# Antibody Fv mutations at a modelled interface with acyl carrier protein

The target was the acyl carrier protein of Parvimonas micra.

Target sequence: MLEKVREILVESLNIEGSEVVPTARLNEDLGIDSLSSIELALEIESEFDIKIEDEELMKLQTVQDVIDIINSKTK

Starting Fv, numbered sequentially along each chain: VH: EVQLVESGGGLVQPGGSLRLSCATSGYSLRKIKIHWVRQAPGKGLEWVASIKSRRDHTNYNQRFKGRFTISLDKSKRTAYLQMNSLRAEDTAVYYCASRKHSVFRYWGQGTLVTVSS VL: DIQMTQSPSSLSASVGDRVTITCRASQSIIYFNILLLHWYQQKPGKAPKVLISYALNLQSGVPSRFSGSGSGTDFTLTISSLQPEDFATYYCQHRRHWTPTFGQGTKVEIK

Predicted complex (target, then binder):
Amino acid sequence: MLEKVREILVESLNIEGSEVVPTARLNEDLGIDSLSSIELALEIESEFDIKIEDEELMKLQTVQDVIDIINSKTK
Amino acid sequence: EVQLVESGGGLVQPGGSLRLSCATSGYSLRKIKIHWVRQAPGKGLEWVASIKSRRDHTNYNQRFKGRFTISLDKSKRTAYLQMNSLRAEDTAVYYCASRKHSVFRYWGQGTLVTVSS
Amino acid sequence: DIQMTQSPSSLSASVGDRVTITCRASQSIIYFNILLLHWYQQKPGKAPKVLISYALNLQSGVPSRFSGSGSGTDFTLTISSLQPEDFATYYCQHRRHWTPTFGQGTKVEIK
């Protein structure tokens, strides 16, 4: 799962792949601003065929949080 | 600038098939993302499907899954919508469109598909 | 899923009138203080064109008589002085999710 999330961050948001670790904070460490957060959410929904509600998206702080929500909504 | 040109529309009988094309320019090969959106006469806009050049990843409106197939030829920078088992209610103008962030900024001129006996 | 309801479905107005079209979302569409609602104009036989992005941002080349306003669930497109070329159908669109949600449209006719 981490590799798939890394690919999305690298390819869609131009994030340096070596910076994408589970503990990395989306805003503070990776520089993901509000528009980039919307783009990230759209790409995740497309990639995994899931829907992320606004209140769920606002709770995502780290790369691990992204992995956790994908896992919770798949299967 | 991103430019989109549809082609391949026409008259087809119920049960028939038709392949639409969307020629694209202004993208890098790795960042092509194309949506198909249709509009029946006198009706609103309905999203059909999308494809991304990354891993050729596709998404479908469930109403069309199994009958419509989207594909991308990266060498020709052209997306396709293969429509099978066509019905009268599939009569519409079919647009290809591209987004910038959350906005559908770029649209083709549309191609008309008429399904009639 | 978020549903978008436009009103009115159609209207007739004279050149020079102030025209107001509303779009209501079934749930709030604010994300990090960004209003996730867009307005499109579609003239007969043509593809839609974006007029206003993120509820408030007038697109390049769009006349200043067009403006947007709104909050969480209620959004308004206003034409301050209707011109003959504004005869068209107007759509709101919510893009929070990968699958877009369009309003059913508002047809503006000249009286």

All structures were predicted, and computation rather than measurement decided whether a mutation strengthened, weakened or maintained binding.

## CDR-H1, CDR-H2 and CDR-L1

In trial 1, VH K33P underperformed the starting design in silico. The CDR-H1 lysine had formed salt bridges with target E39 and E43, whereas proline made no lasting contact. The Fv shifted, and VH R54 lost its salt bridge to target E47. Removing a positive charge beside an acidic helix probably contributed, although proline may also have constrained the backbone.

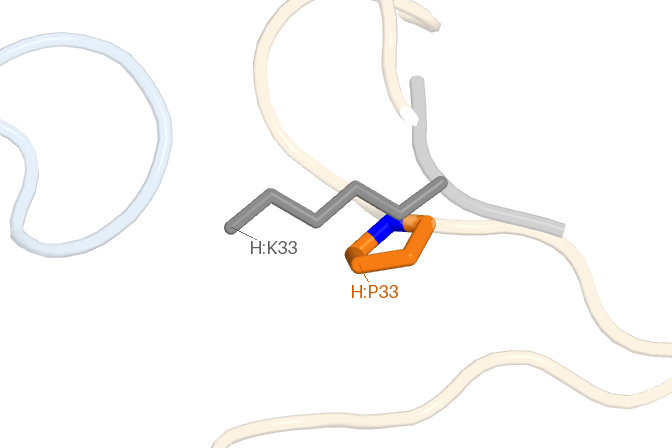
VH K33P, with the old binder overlaid on the new pose, the old side chain gray and the new one orange; target residues, blue in other close-ups, are too distant to appear. In every panel, a dashed line is a polar contact in that particular model; the discussion ignores those that don't recur across predictions.

Trial 2, VH R55N + VL Y31R + VL I34V, was predicted to bind better and became the parent sequence. VH 55 exchanged a salt bridge with target E7 for a hydrogen bond to E47. VL Y31 had rested against target S37, I38, L57 and M58; arginine kept I38 while adding salt bridges to E45 and D54 and a hydrogen bond to the I52 backbone. At VL 34, packing narrowed from target S34, L35 and I38 to I38 alone. Arginine plausibly suited this border between hydrophobic and acidic surfaces, but the pose moved and no mutation was tested separately.

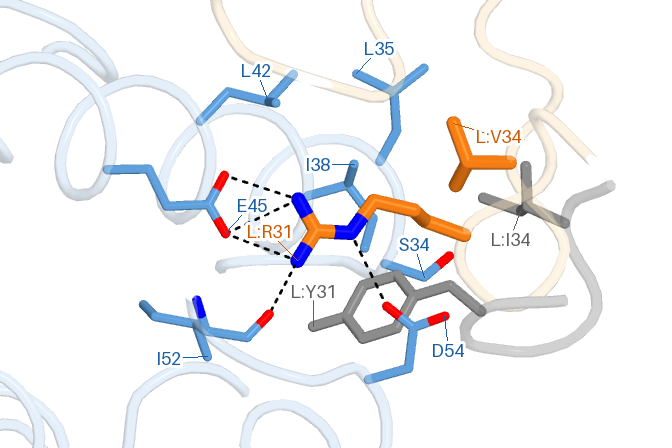
VL Y31R and VL I34V with target S34, L35, I38, L42, E45, I52 and D54.

## CDR-H3 and CDR-L1

VH R99K, in trial 3, was far inferior to the parent sequence by the score. The CDR-H3 arginine had paired with target E43, but lysine found no stable partner, and VH K33 lost its hold on target E11. Since the charge was unchanged, the site appeared to need arginine's longer reach or its broad, hydrogen-bonding guanidinium group.

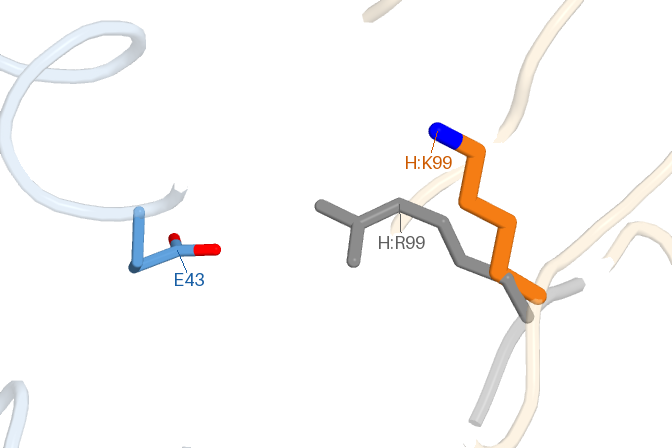
VH R99K beside target E43.

In trial 4, VL F32G outperformed the parent sequence in silico by a wide margin and replaced it. Phenylalanine had packed against target I38, L57 and M58, while glycine only grazed I38. Elsewhere, VH K33 gained a hydrogen bond to target S12. These contacts did not readily explain so large a gain. Less bulk or greater backbone freedom may have let CDR-L1 settle more comfortably.

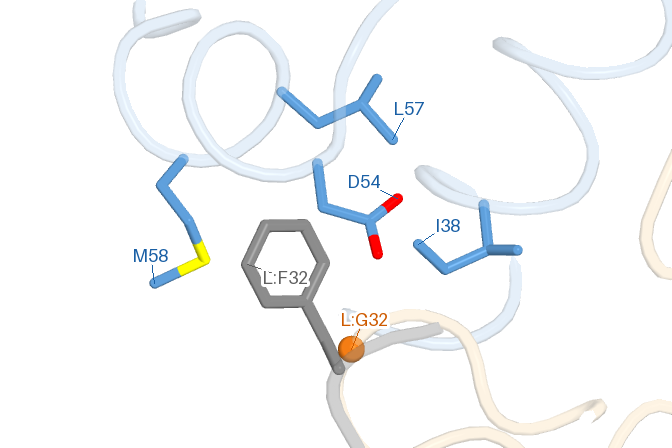
VL F32G with target I38, D54, L57 and M58.

## CDR-H2 and CDR-H3 along the acidic helix

Trial 5 introduced VH K52N, which was predicted to be very harmful. Lysine had bridged target E43 and E47, a helical turn apart, whereas the shorter, neutral asparagine scarcely reached E47. VH K33 also lost its contacts with target E11 and S12. These glutamates seemed to call for a long, positively charged side chain.

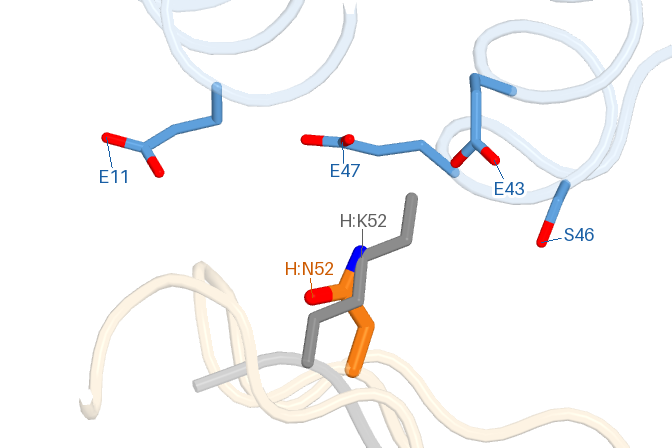
VH K52N with target E11, E43, S46 and E47.

With VH R99K + VH H101F + VL I29V, trial 6 was much less likely to bind, by the model. VH 99 again lost its salt bridge to target E43. Phenylalanine at VH 101 extended the histidine's packing on target E39 to L13 and L35, and VL 29 had no persistent contact before or after. Given trial 3, VH R99K was a likely contributor.

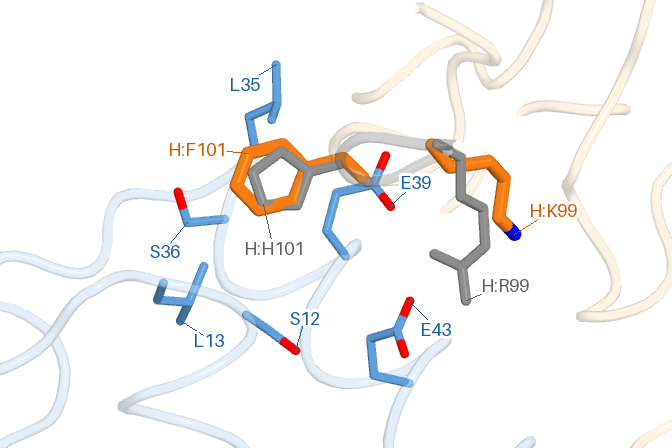
VH H101F and VH R99K with target S12, L13, L35, S36, E39 and E43.

Trial 7 made VH H101F alone, and it was predicted to bind worse. The new ring again added target L13 and L35 to the existing E39 contact, while VH K33 lost its hydrogen bond to target S12. Broader hydrophobic contact did not pay, perhaps because polar histidine was a better neighbour for the glutamate.

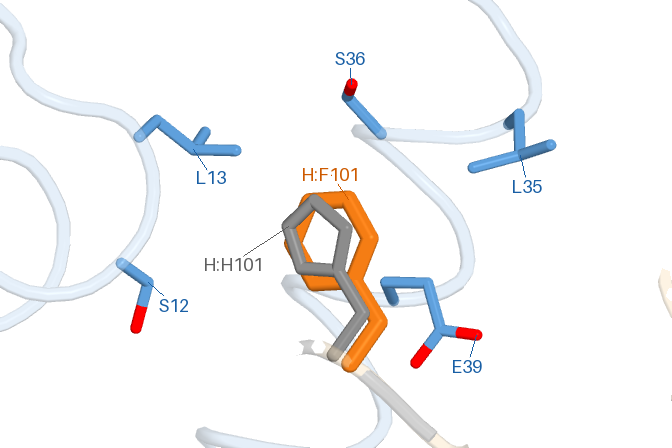
VH H101F with target S12, L13, L35, S36 and E39.

VH H57K underperformed in silico in trial 8. Lysine preserved the packing against target E47 and formed a salt bridge with D49, but gave up the histidine's hydrogen bond to the target S46 backbone. VL R95 also lost its salt bridge to target E43. The new charge pair apparently failed to offset these losses.

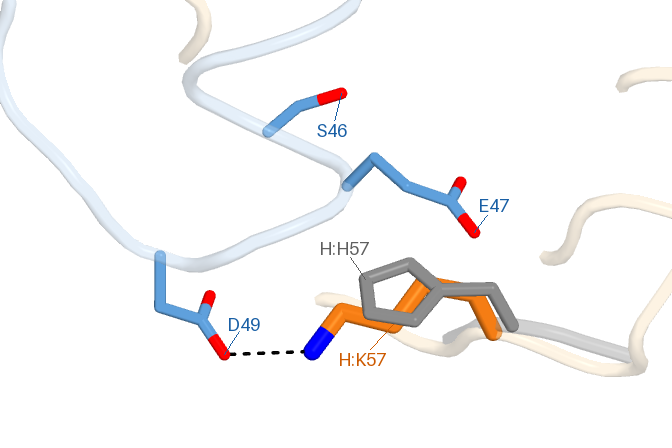
VH H57K with target S46, E47 and D49.

## Loops across VH and VL

Trial 9, VH R30F + VL G32R + VL R96I, was inferior by the score. VH 30 went from brushing target E11 to packing against E7, V10 and E11, and VL 32 from grazing target I38 to lying against I38, D54 and M58. VL 96 lost its salt bridge with target D54 and only skimmed L42 and E45. The lost charge pair or the restored bulk at VL 32 could have outweighed the added packing, but their effects were not separated.

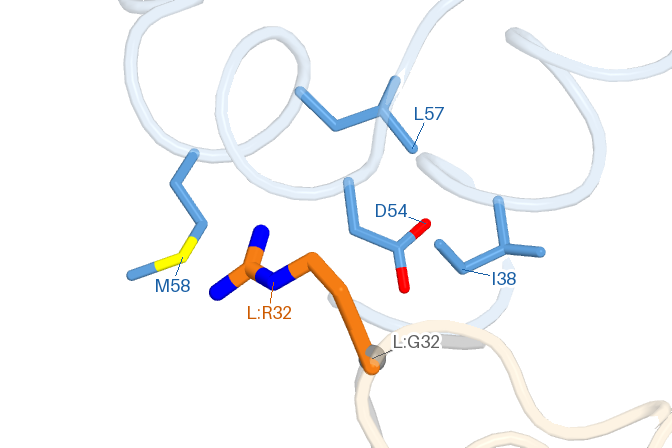
VL G32R with target I38, D54, L57 and M58.

In trial 10, VH N59S + VH R99Y + VH H101T was predicted to bind far worse. Serine lacked the asparagine's hydrogen bond to the target S46 backbone, tyrosine did not replace the salt bridge to target E43, and threonine hardly met target E39, where histidine had packed. VL R95 lost target E43 as well. The result fitted a need for VH R99 without isolating it.

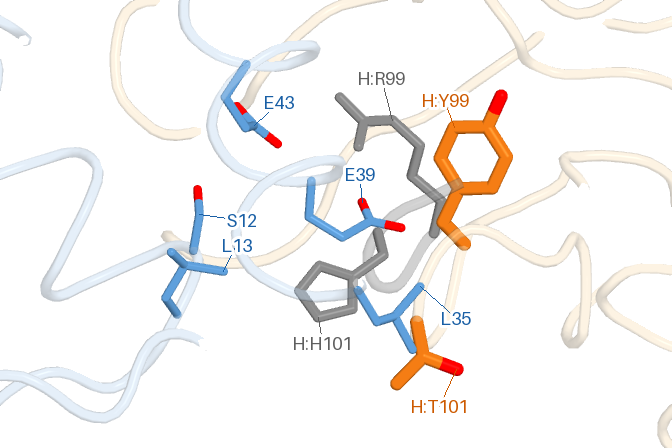
VH H101T and VH R99Y with target S12, L13, L35, E39 and E43.

VH K33E + VH H57K + VH H101F, in trial 11, greatly underperformed in silico. VH K33 had formed salt bridges with target E11 and E43 and a hydrogen bond to S12; glutamate instead placed a negative charge near E43, where repulsion would be expected. VH K57 again traded target S46 for D49, and VH F101 again reached target L13 and L35. Both had been unfavorable alone, so the charge reversal could not take all the blame.

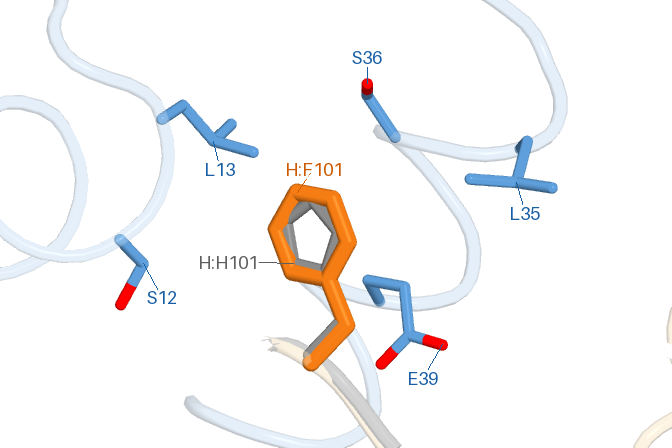
VH H101F with target S12, L13, L35, S36 and E39.

## CDR-L3 and the heavy-chain arginines

In trial 12, VL R96D was predicted to be harmful. Arginine had paired with target D54, whereas aspartate, sharing that residue's charge, made no sustained contact. The losses extended to VH K33 with target S12 and E43, and to VH H57 with the target S46 backbone. This suggested that the CDR-L3 salt bridge helped to seat the whole Fv.

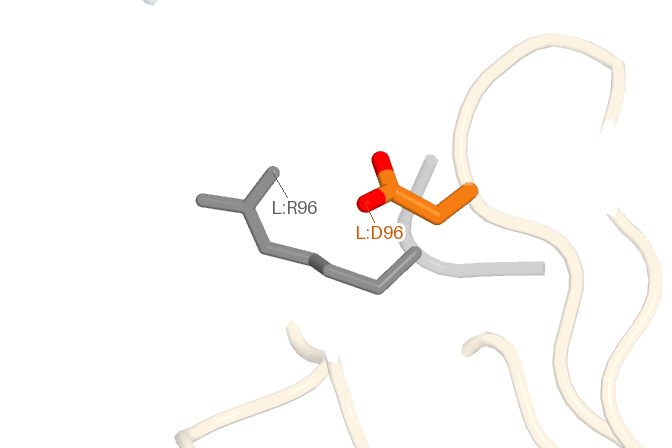
VL R96D, with the old binder overlaid on the new pose and no target residue near enough to draw.

Trial 13 combined VH R54S + VH R99K + VL W98V and was far less likely to bind, by the model. VH R54 had formed salt bridges with target E7, E11 and E47, but serine only brushed E7 and E11. VH 99 lost target E43, while valine at VL 98 retained the tryptophan's contacts with target E45 and S46. Because VH R99K had a large effect alone, the cost of the other mutations remained uncertain.

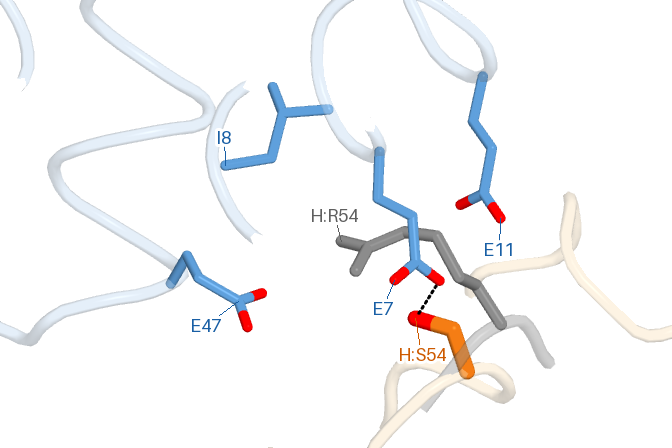
VH R54S with target E7, I8, E11 and E47.

VL R96L, in trial 14, was inferior to the parent sequence by the score. Leucine replaced the salt bridge to target D54 with glancing contacts at L42 and E45, and VH K33 again lost target S12 and E43. With both an acidic and a hydrophobic replacement faring worse, the missing salt bridge was the simplest shared explanation.

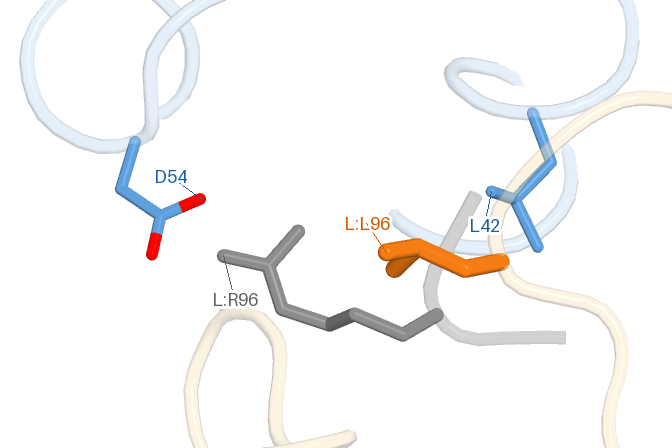
VL R96L with target L42 and D54.

## Contacts along the target helix from L35 to E47

Trial 15, VH R99K + VL L36I + VL Y54H, was predicted to bind much worse. VH 99 lost target E43, and VH K33 lost target E11 and S12. VL L36 had packed against target I38 and L42, whereas isoleucine scarcely met I38. Histidine at VL 54 kept target L35 but lacked the tyrosine's hydrogen bond to E39. Any cost of the VL mutations was confounded by VH R99K.

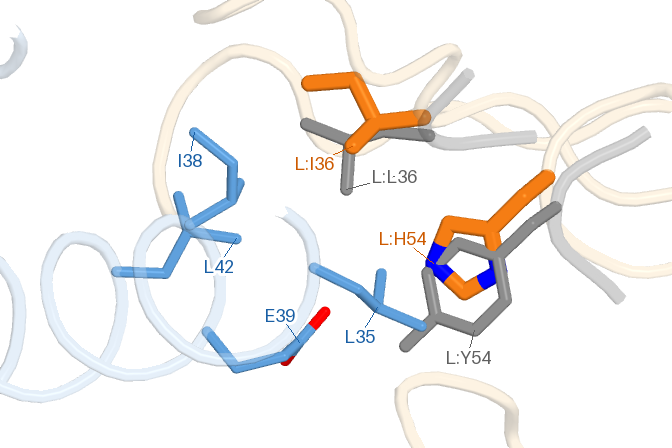
VL Y54H and VL L36I with target L35, I38, E39 and L42.

In trial 16, VH K52Y underperformed sharply in silico. Tyrosine hydrogen-bonded to target E11 in place of the lysine's salt bridges with E43 and E47. VH K33 lost target E11, and VH K31 lost its hydrogen bond to target N14. Neither a small nor a large neutral residue had substituted for lysine, which pointed to charge as the requirement.

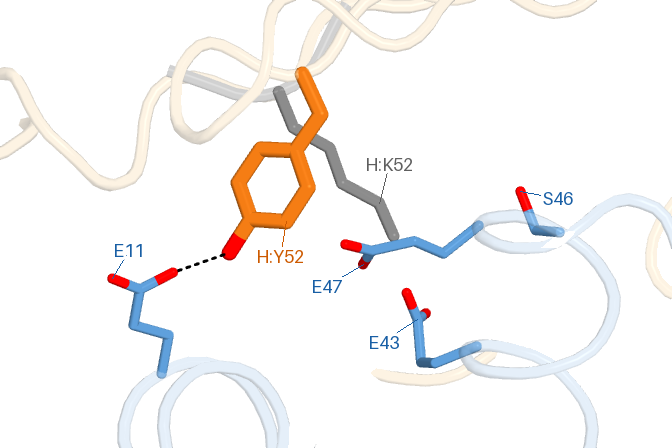
VH K52Y with target E11, E43, S46 and E47.

VH S102I left the design in trial 17 less likely to bind, by the model. Serine had hydrogen-bonded to target E39 through both its backbone and its side chain. Isoleucine leaned on target L42 instead, and VL R95 lost its salt bridge to target E43. Hydrophobic contact was probably a poor exchange for hydrogen bonds to a carboxylate.

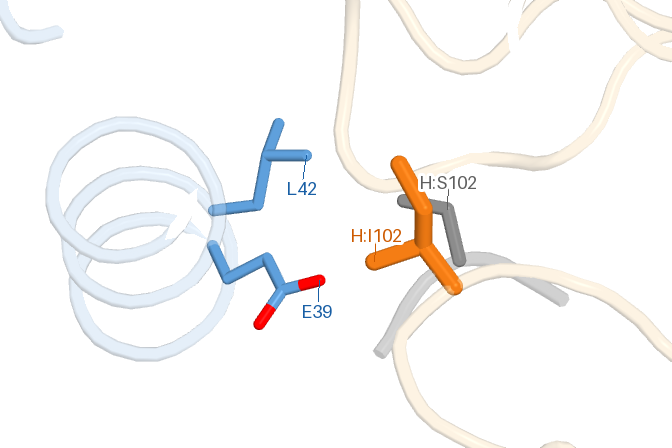
VH S102I with target E39 and L42.

## The interface as a whole

The best design came from trial 4 and carried VH R55N + VL Y31R + VL F32G + VL I34V. It was predicted to bind far better than the starting Fv, with moderate confidence in the modelled interface.

Final sequence: VH: EVQLVESGGGLVQPGGSLRLSCATSGYSLRKIKIHWVRQAPGKGLEWVASIKSRNDHTNYNQRFKGRFTISLDKSKRTAYLQMNSLRAEDTAVYYCASRKHSVFRYWGQGTLVTVSS VL: DIQMTQSPSSLSASVGDRVTITCRASQSIIRGNVLLLHWYQQKPGKAPKVLISYALNLQSGVPSRFSGSGSGTDFTLTISSLQPEDFATYYCQHRRHWTPTFGQGTKVEIK

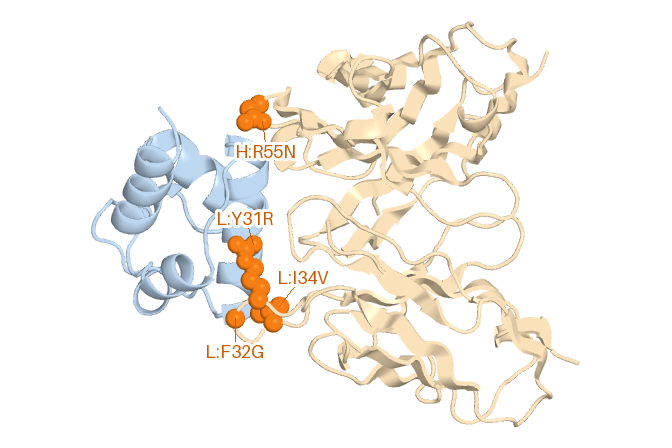
The whole final complex, with the target pale blue, the binder pale orange and side chains that differ from the start as orange spheres.

The predictions favored long, positively charged side chains facing the target's acidic helices. The strongest evidence was for VH R99 at target E43, where even lysine fell short, and VH K52 at target E43 and E47. Single mutations also supported VH K33, finally paired with target E11 and E43, and VL R96 at target D54. VH R54, at target E7, E11 and E47, and VL R31, at target E45 and D54, fitted the pattern but were changed only in combinations.

Around these charges, the model preferred polar residues: VH H101 and VH S102 at target E39, and VH H57 at the target S46 backbone. VL V34, VL L36 and VL Y54 covered the hydrophobic strip of target L35, I38 and L42, although their individual value was not established. Beside them, glycine was strongly preferred to phenylalanine at VL 32.

The predictions argued against neutralizing or reversing the central positive charges, putting bulk back at VL 32, and trading polar contacts near target E39 for hydrophobic ones. Added packing or charge was not enough in itself, and the model tended to penalize it when established salt bridges or hydrogen bonds were lost.